# Side chains along a strand edge: a minibinder for a bacterial GYD domain protein

An exposed β-strand asks a partner for precisely placed backbone hydrogen bonds, while a helical surface beside it asks for side chains that match its shape and charge. This site on a bacterial GYD domain-containing protein posed both problems to an 84-residue minibinder. All structures and binding effects described here were computed, not measured.

Target sequence: MRMMLRVSIPAEEGNKAIKDGSMGKIIEQTLSDLKPEAAYFTADGGWRTAYLFLEVKDSSDMPYVAERFFFAFNATVELIPVMNVDELQKGLPRAMAALAG

Starting binder: MKLENIKGLAPEDLNRFASVVEARYGGDPDLEVTLKNLDDDHIGLYVFNPRTDRLRAKRVSKEEIRQMRRPELILAWLRDIESH

Predicted starting complex, target first:
């Protein structure tokens, strides 16, 4: 299942990770380990936030993906199912058929 | 609510924390809430909706739980993680 992983880092924890140089190392390790199809980094509501788009094969794997960020950043982690345009196009005819019934 | 192998907390501290979490999320039949022992010092909170496959997760230290001696402190902590 294609998922959006949102990692929200508290301001104090993010500032500490930048000062001690661990932020860059953790980002590199995360990208190497999870191999997301896309990764975006921003400030969201004043909190440093990462959006990673990746495959999670089974819902039982979701805690494994989330737990790695607990110890690095004391982060809040969210995983949400998403679709690319091809997946949306495949799903749309079935949704329209259900509504027409 | 599910409690998975929680260790190292006095029953009063665990019950106070778990009761507020249950009060916050237990009224929603779509949510599966788990508190899981992560290590000697930490607990993971997992709020999962199996209908939508959405997970929100955060850790909390056992020392933080001991220091949240009033329900309103626990509610504030929950609302903070929900807004981020």
């Amino acid at each position: 299942m294609r998922m959006m992983l949102r990692v929200s880092i508290p301001a104090e924890e993010g500032n500490k990770a930048i000062k001690d140089g661990s932020m860059g190392k953790i980002i590199e390790q995360t990208l190497s380990d999870l191999k997301p199809e896309a990764a975006y980094f921003t400030a969201d509501g004043g909190w440093r936030t990462a959006y990673l788009f990746l495959e999670v094969k089974d819902s039982s794997d979701m805690p494994y993906v989330a737990e790695r960020f607990f110890f690095a950043f004391n982060a809040t982690v969210e995983l949400i199912p998403v679709m690319n345009v091809d997946e949306l196009q495949k799903g749309l005819p079935r949704a329209m058929a259900a509504l027409a019934g | 609510m599910k409690l998975e192998n929680i260790k190292g907390l006095a029953p009063e501290d665990l019950n106070r924390f778990a009761s507020v979490v249950e009060a916050r999320y237990g009224g929603d039949p779509d949510l599966e809430v788990t508190l899981k022992n992560l290590d000697d010092d930490h607990i993971g909170l997992y709020v999962f909706n199996p209908r939508t496959d959405r997970l929100r997760a955060k850790r909390v230290s056992k020392e933080e739980i001991r220091q949240m001696r009033r329900p309103e402190l626990i509610l504030a902590w929950l609302r903070d993680i929900e807004s981020h």

In the starting model, binder strand 4 paired with the target backbone at V77 and L79. Strands 2 and 3 lay against the target's helical M62, P63, E67 and F70, and the binder's C-terminus reached target W47.

## Trial 1: D80E and H84S

The predicted outcome of D80E with H84S was a large loss of binding relative to the start. The binder's terminal H84 had rested against target W47 and made backbone hydrogen bonds to target R6 and S8, whereas D80, in helix 3, had no consistent partner. The variant could not be placed reliably. Losing the histidine ring seemed the likelier cause, though neither substitution was tested alone.

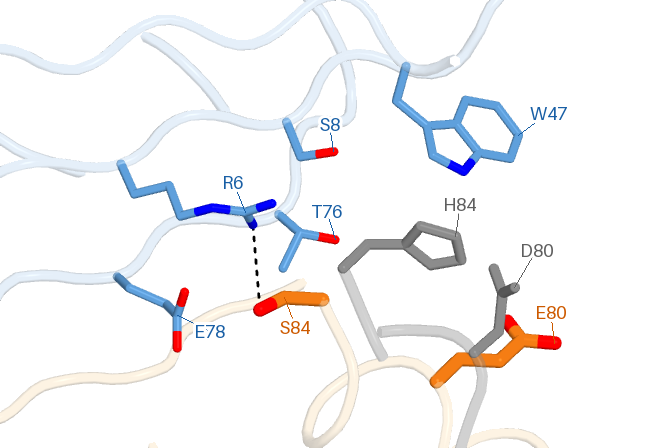
H84S and D80E near target R6, S8 and W47, with old side chains in gray, new ones in orange and target residues in blue. Dashes in these pictures mark polar contacts in a single prediction; the text goes by what most predictions agree on, which may be fewer bonds.

## Trial 2: R59M

For this binder, R59M was predicted to help binding greatly. On strand 4, arginine had touched target F70 and hydrogen-bonded to its backbone and to target N74. Methionine gave up those bonds and lay against both F70 and F71. Covering these aromatic rings with a flexible, nonpolar chain apparently outweighed the polar losses, which included the salt bridge from binder R54 to target E78. This variant became the running best.

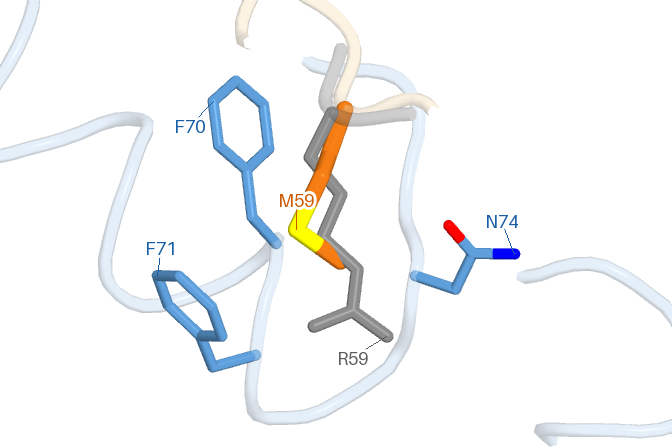
R59M beside target F70, F71 and N74.

## Trial 3: K58S and M59W

With K58S and M59W, the binder was expected to bind far less avidly. Binder K58 had hydrogen-bonded to target N74 and lain along A75 and T76, while M59 covered the target's phenylalanine pair. No dependable binding mode emerged. The rigid indole may have been too bulky, or the shorter serine may have left the strand unsupported.

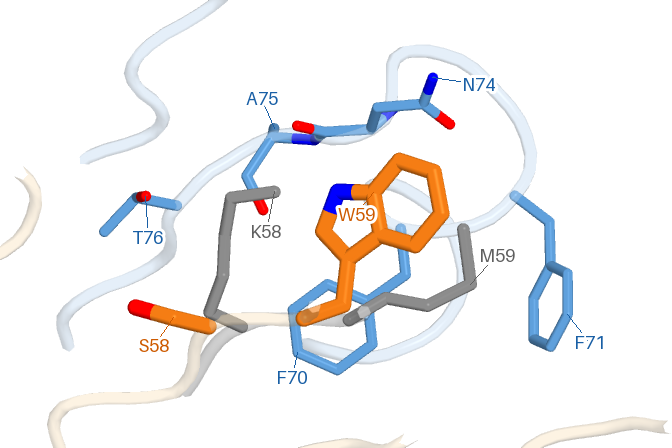
M59W and K58S with target F70, F71, N74, A75 and T76.

## Trial 4: L55F and A57G

The binder was next modified through L55F and A57G, and its predicted affinity rose. Both strand 4 positions kept their backbone bonds to the target. Phenylalanine retained leucine's contacts with target M62 and L79 and extended to P63 and A66, while glycine surrendered alanine's contact with target F70. Binder F48 also reached target S59. The ring plausibly filled the hydrophobic space between strand and helix better, and glycine may have allowed a closer approach, but their contributions were not separated. Both were carried forward.

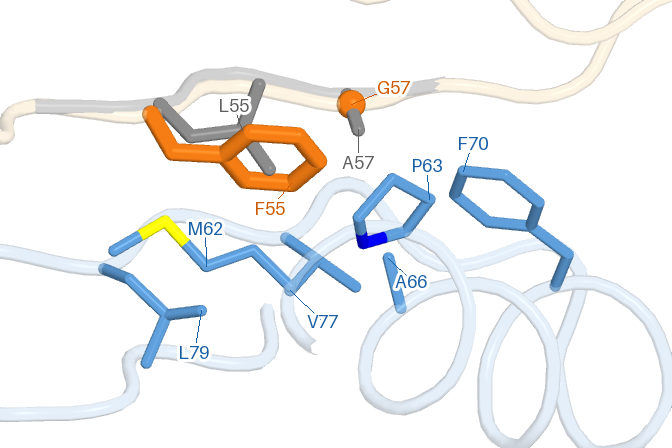
L55F and A57G among target M62, P63, A66, F70, V77 and L79.

## Trial 5: Y46G

Y46G weakened predicted binding relative to the running best. From strand 3, the tyrosine had set its ring against target P63 and F70 and hydrogen-bonded to E67. Glycine kept none of this. The loss probably reflected the uncovered helical surface, although glycine can also loosen a β-strand.

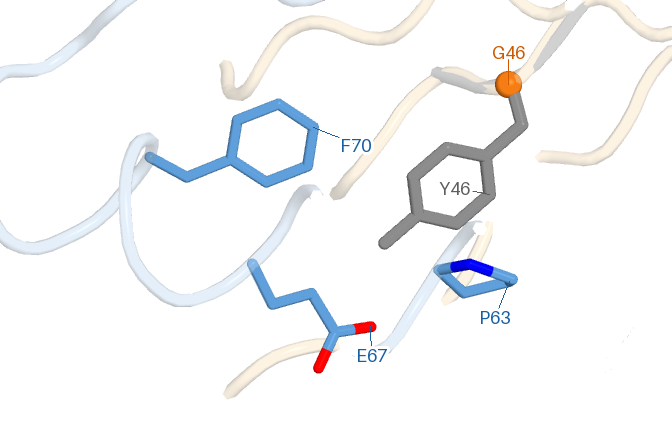
Y46G opposite target P63, E67 and F70.

## Trial 6: G57D and D80M

With G57D and D80M, the computed affinity fell sharply. Binder G57 had paired with the backbone of target V77, while D80 only grazed target W47. The variant found no convincing placement. Aspartate was the stronger suspect, since it would put a charge into a tight, largely nonpolar space near target E67.

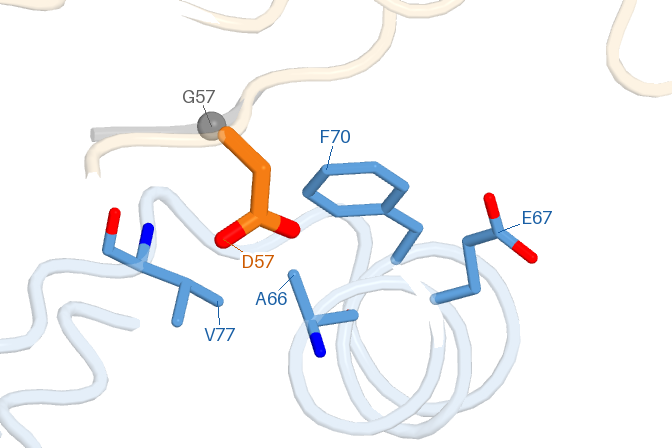
G57D laid onto the earlier design's pose, with target A66, E67, F70 and V77.

## Trial 7: L38F and F55Y

The modelled outcome of L38F with F55Y was a large loss of binding. On strand 2, F38 still met target F70 and F71 but lost E67, and Y55 kept its strand pairing but lost target P63. Binder K36 no longer formed its salt bridge with E67, and binder Y46 lost both its hydrogen bond to that glutamate and its contact with P63. Either the larger ring or the added hydroxyl may have shifted the sheet against the target helix.

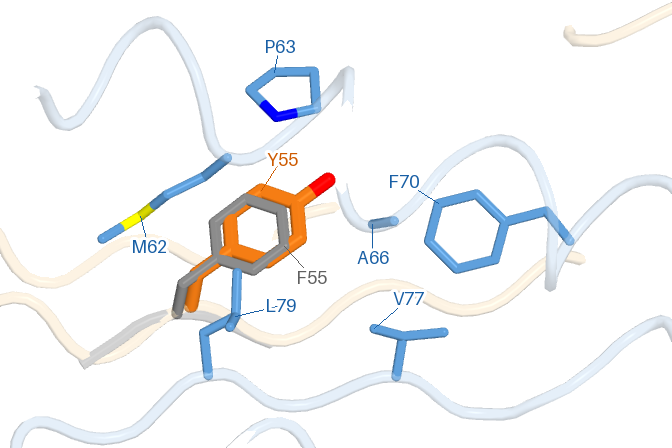
F55Y with target M62, P63, A66 and L79.

## Trial 8: R54Y and F55N

For this binder, R54Y with F55N was predicted to hinder binding severely. Binder R54 had leaned on target I80, and F55 had sat among target M62, P63, A66 and L79. The new complex was too uncertain to read. A small polar amide would suit that greasy pocket poorly, although a cost from the tyrosine could not be excluded.

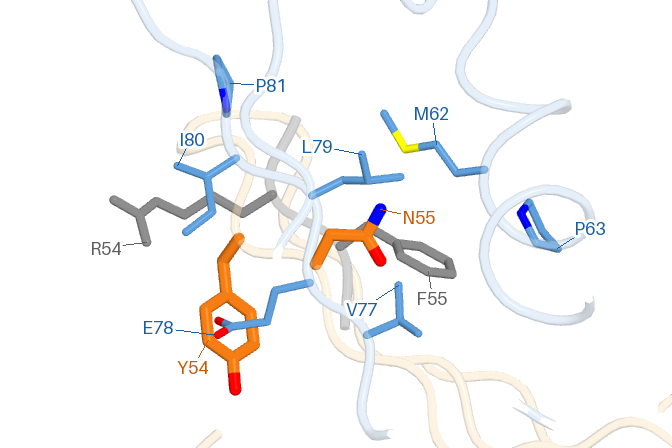
F55N and R54Y laid onto the earlier design's pose, near target M62, P63, L79 and I80.

## Trial 9: F48L and G57M

With F48L and G57M, the binder was expected to hold the target far less avidly. F48, on strand 3, had covered target S59 and M62, and G57 had bonded to target V77 through backbone alone. No trustworthy arrangement remained. Methionine may have wedged the paired strands apart, with the smaller leucine possibly adding to the loss.

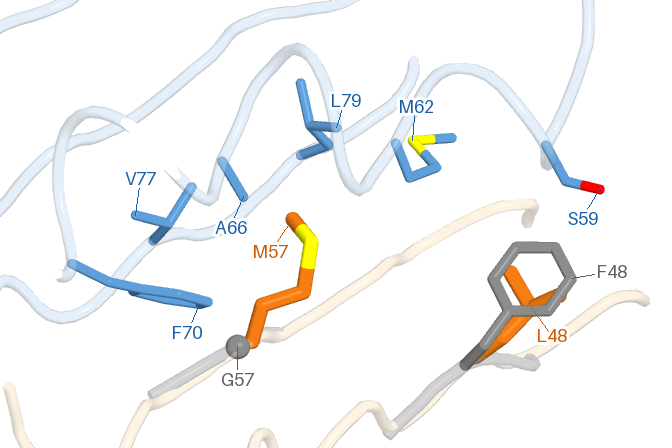
G57M and F48L with target S59, M62, A66, F70 and V77.

## Trial 10: D53M

When the binder was modified through D53M, its predicted affinity held steady. Early in strand 4, aspartate had touched target M1, and methionine added target S59 and P81. The wider contact brought no evident benefit, for reasons the contacts did not reveal, and the substitution was not kept.

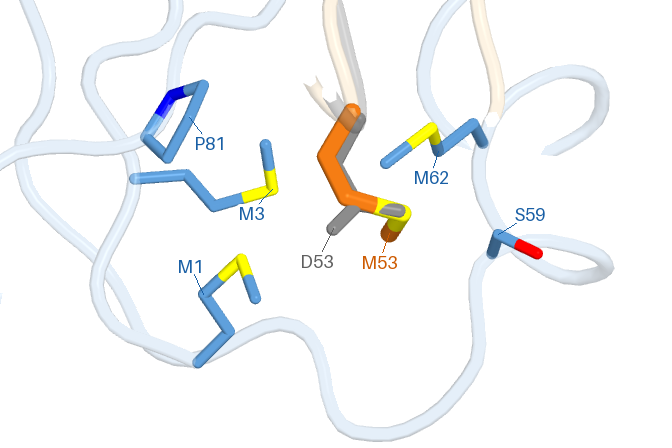
D53M near target M1, S59 and P81.

## Trial 11: F48A and I81E

F48A with I81E weakened computed binding relative to the running best. Alanine no longer reached target S59 and M62, and glutamate, in helix 3, lost isoleucine's faint contact with target T76. Binder F55 also left target A66, R56 lost its salt bridge to target E78, and K58 its bond to the backbone of target N74. New contacts from binder D53, W77 and L78 did not compensate. Removing the ring may have let the sheet shift, though the added charge could also have mattered.

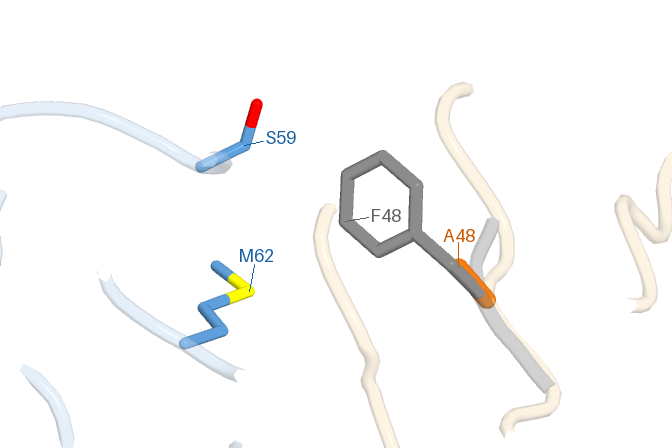
F48A opposite target S59 and M62.

## Trial 12: F48Y and M59Q

With F48Y and M59Q, the predicted affinity fell. Tyrosine preserved the contacts with target S59 and M62. Glutamine behaved like the original arginine, touching target F70 and hydrogen-bonding to its backbone and to N74, but neither it nor binder L38 now reached target F71. The parallel suggested that covering F71 mattered more than those hydrogen bonds, although the tyrosine's effect was not isolated.

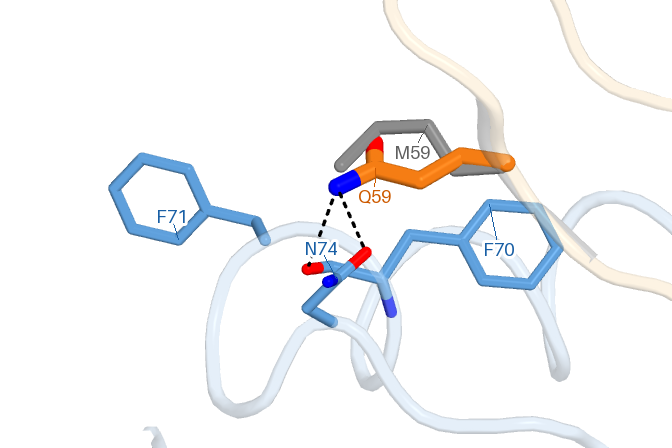
M59Q beside target F70, F71 and N74.

## Trial 13: H42Y and D53M

The predicted outcome of H42Y with D53M was no real change in binding. On strand 3, tyrosine merely brushed target F71, as histidine had. Methionine again spread from target M1 to S59 and P81. Since D53M alone had been neutral, H42Y appeared to contribute little, and neither was retained.

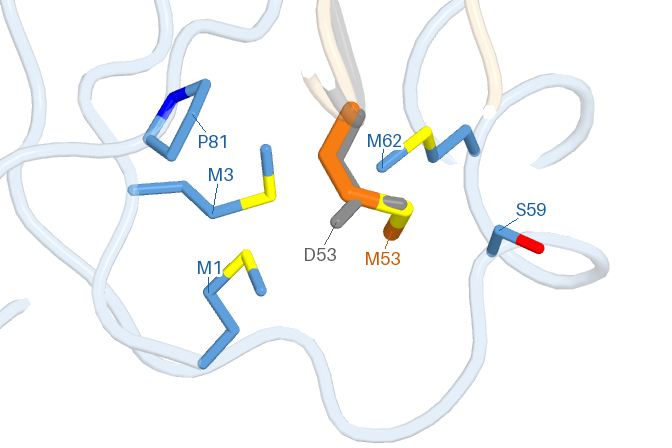
D53M with target M1, M3, S59, M62 and P81.

## Trial 14: A10S

For this binder, A10S was computed to be binding-neutral. Neither residue engaged the target consistently from this loop, so the added hydroxyl presumably had nothing to offer the interface. The running best stayed as it was.

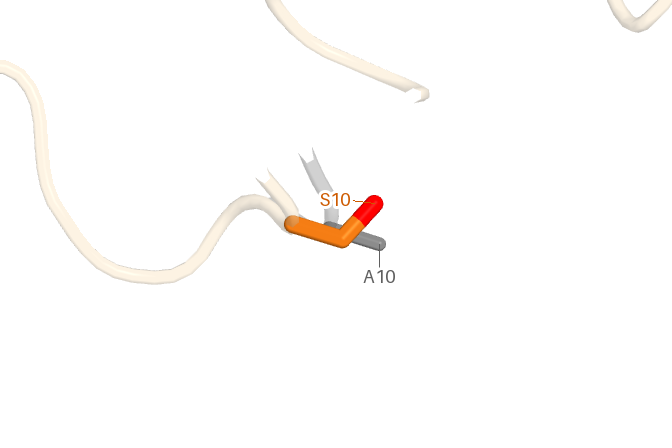
A10S, with no target residue close enough to be drawn.

## Trial 15: R56K and I81M

With R56K and I81M, the binder was expected to bind more avidly. On strand 4, lysine kept arginine's packing and salt bridge with target E78 and added contact with T76, despite lying near the like charge of target R6. Binder K58 exchanged its bonds to target N74 and its packing against T76 for a hydrogen bond to T76. Methionine, like isoleucine, only skimmed that threonine. The rearrangement pointed toward the lysine without proving it responsible, and both substitutions were carried forward.

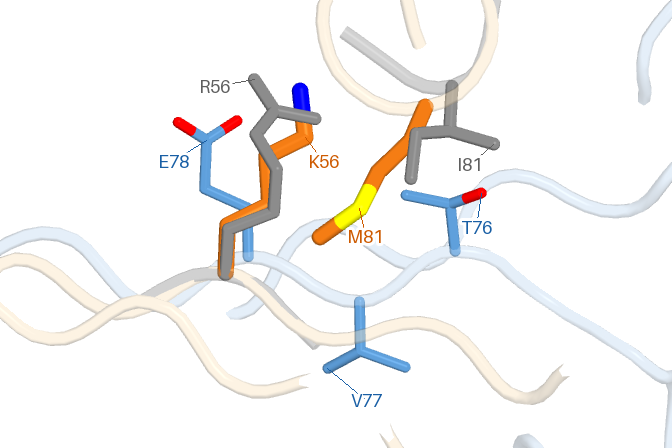
R56K and I81M near target T76, V77 and E78.

## Trial 16: Y46F and G57V

The binder was modified through Y46F and G57V, and its predicted affinity fell steeply. Phenylalanine lacked the hydroxyl with which Y46 could bond to target E67, and valine put a branched side chain where glycine had paired with target V77. No reliable complex resulted. Crowding would fit the aspartate and methionine variants at binder position 57 as well, though each came with a second substitution.

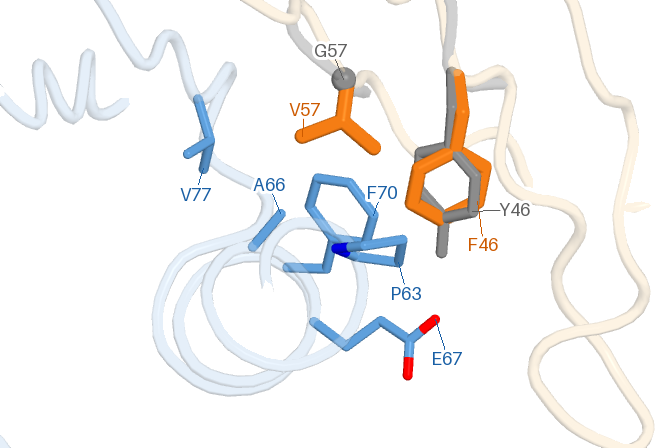
Y46F and G57V laid onto the earlier design's pose, with target P63, A66, E67, F70 and V77.

## The design with L55F, R56K, A57G, R59M and I81M

The best design overall came from trial 15 and was predicted to bind far better than the start, with a confidently modelled interface.

Final binder: MKLENIKGLAPEDLNRFASVVEARYGGDPDLEVTLKNLDDDHIGLYVFNPRTDRFKGKMVSKEEIRQMRRPELILAWLRDMESH

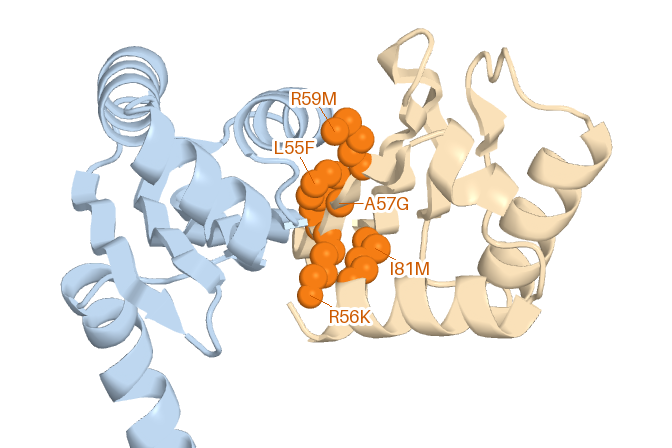
The whole final complex, with the target in pale blue, the binder in pale orange and side chains that differ from the start as orange spheres.

## What this target wants from a binder

The predictions favored a strand paired with target V77 and L79, with nonpolar side chains fitted against the neighboring helical surface. The clearest preference was for methionine at binder position 59, over target F70 and F71. Phenylalanine at 55 and glycine at 57 were favored as a pair, as were lysine at 56, facing target E78, and methionine at 81.

Around that strand, binder Y46 supplied a ring for the helix and a hydrogen bond to target E67, which also paired with binder K36. Paired substitutions gave weaker grounds for keeping binder L38, F48 and H84, while the changes tried at 10, 42 and 53 mattered little.

The predictions argued against stripping the side chain from binder position 46 or placing polar residues at 59. With less certain attribution, they also disfavored anything larger than alanine at 57, polar groups at 55, and bulky rings at 38 or 59.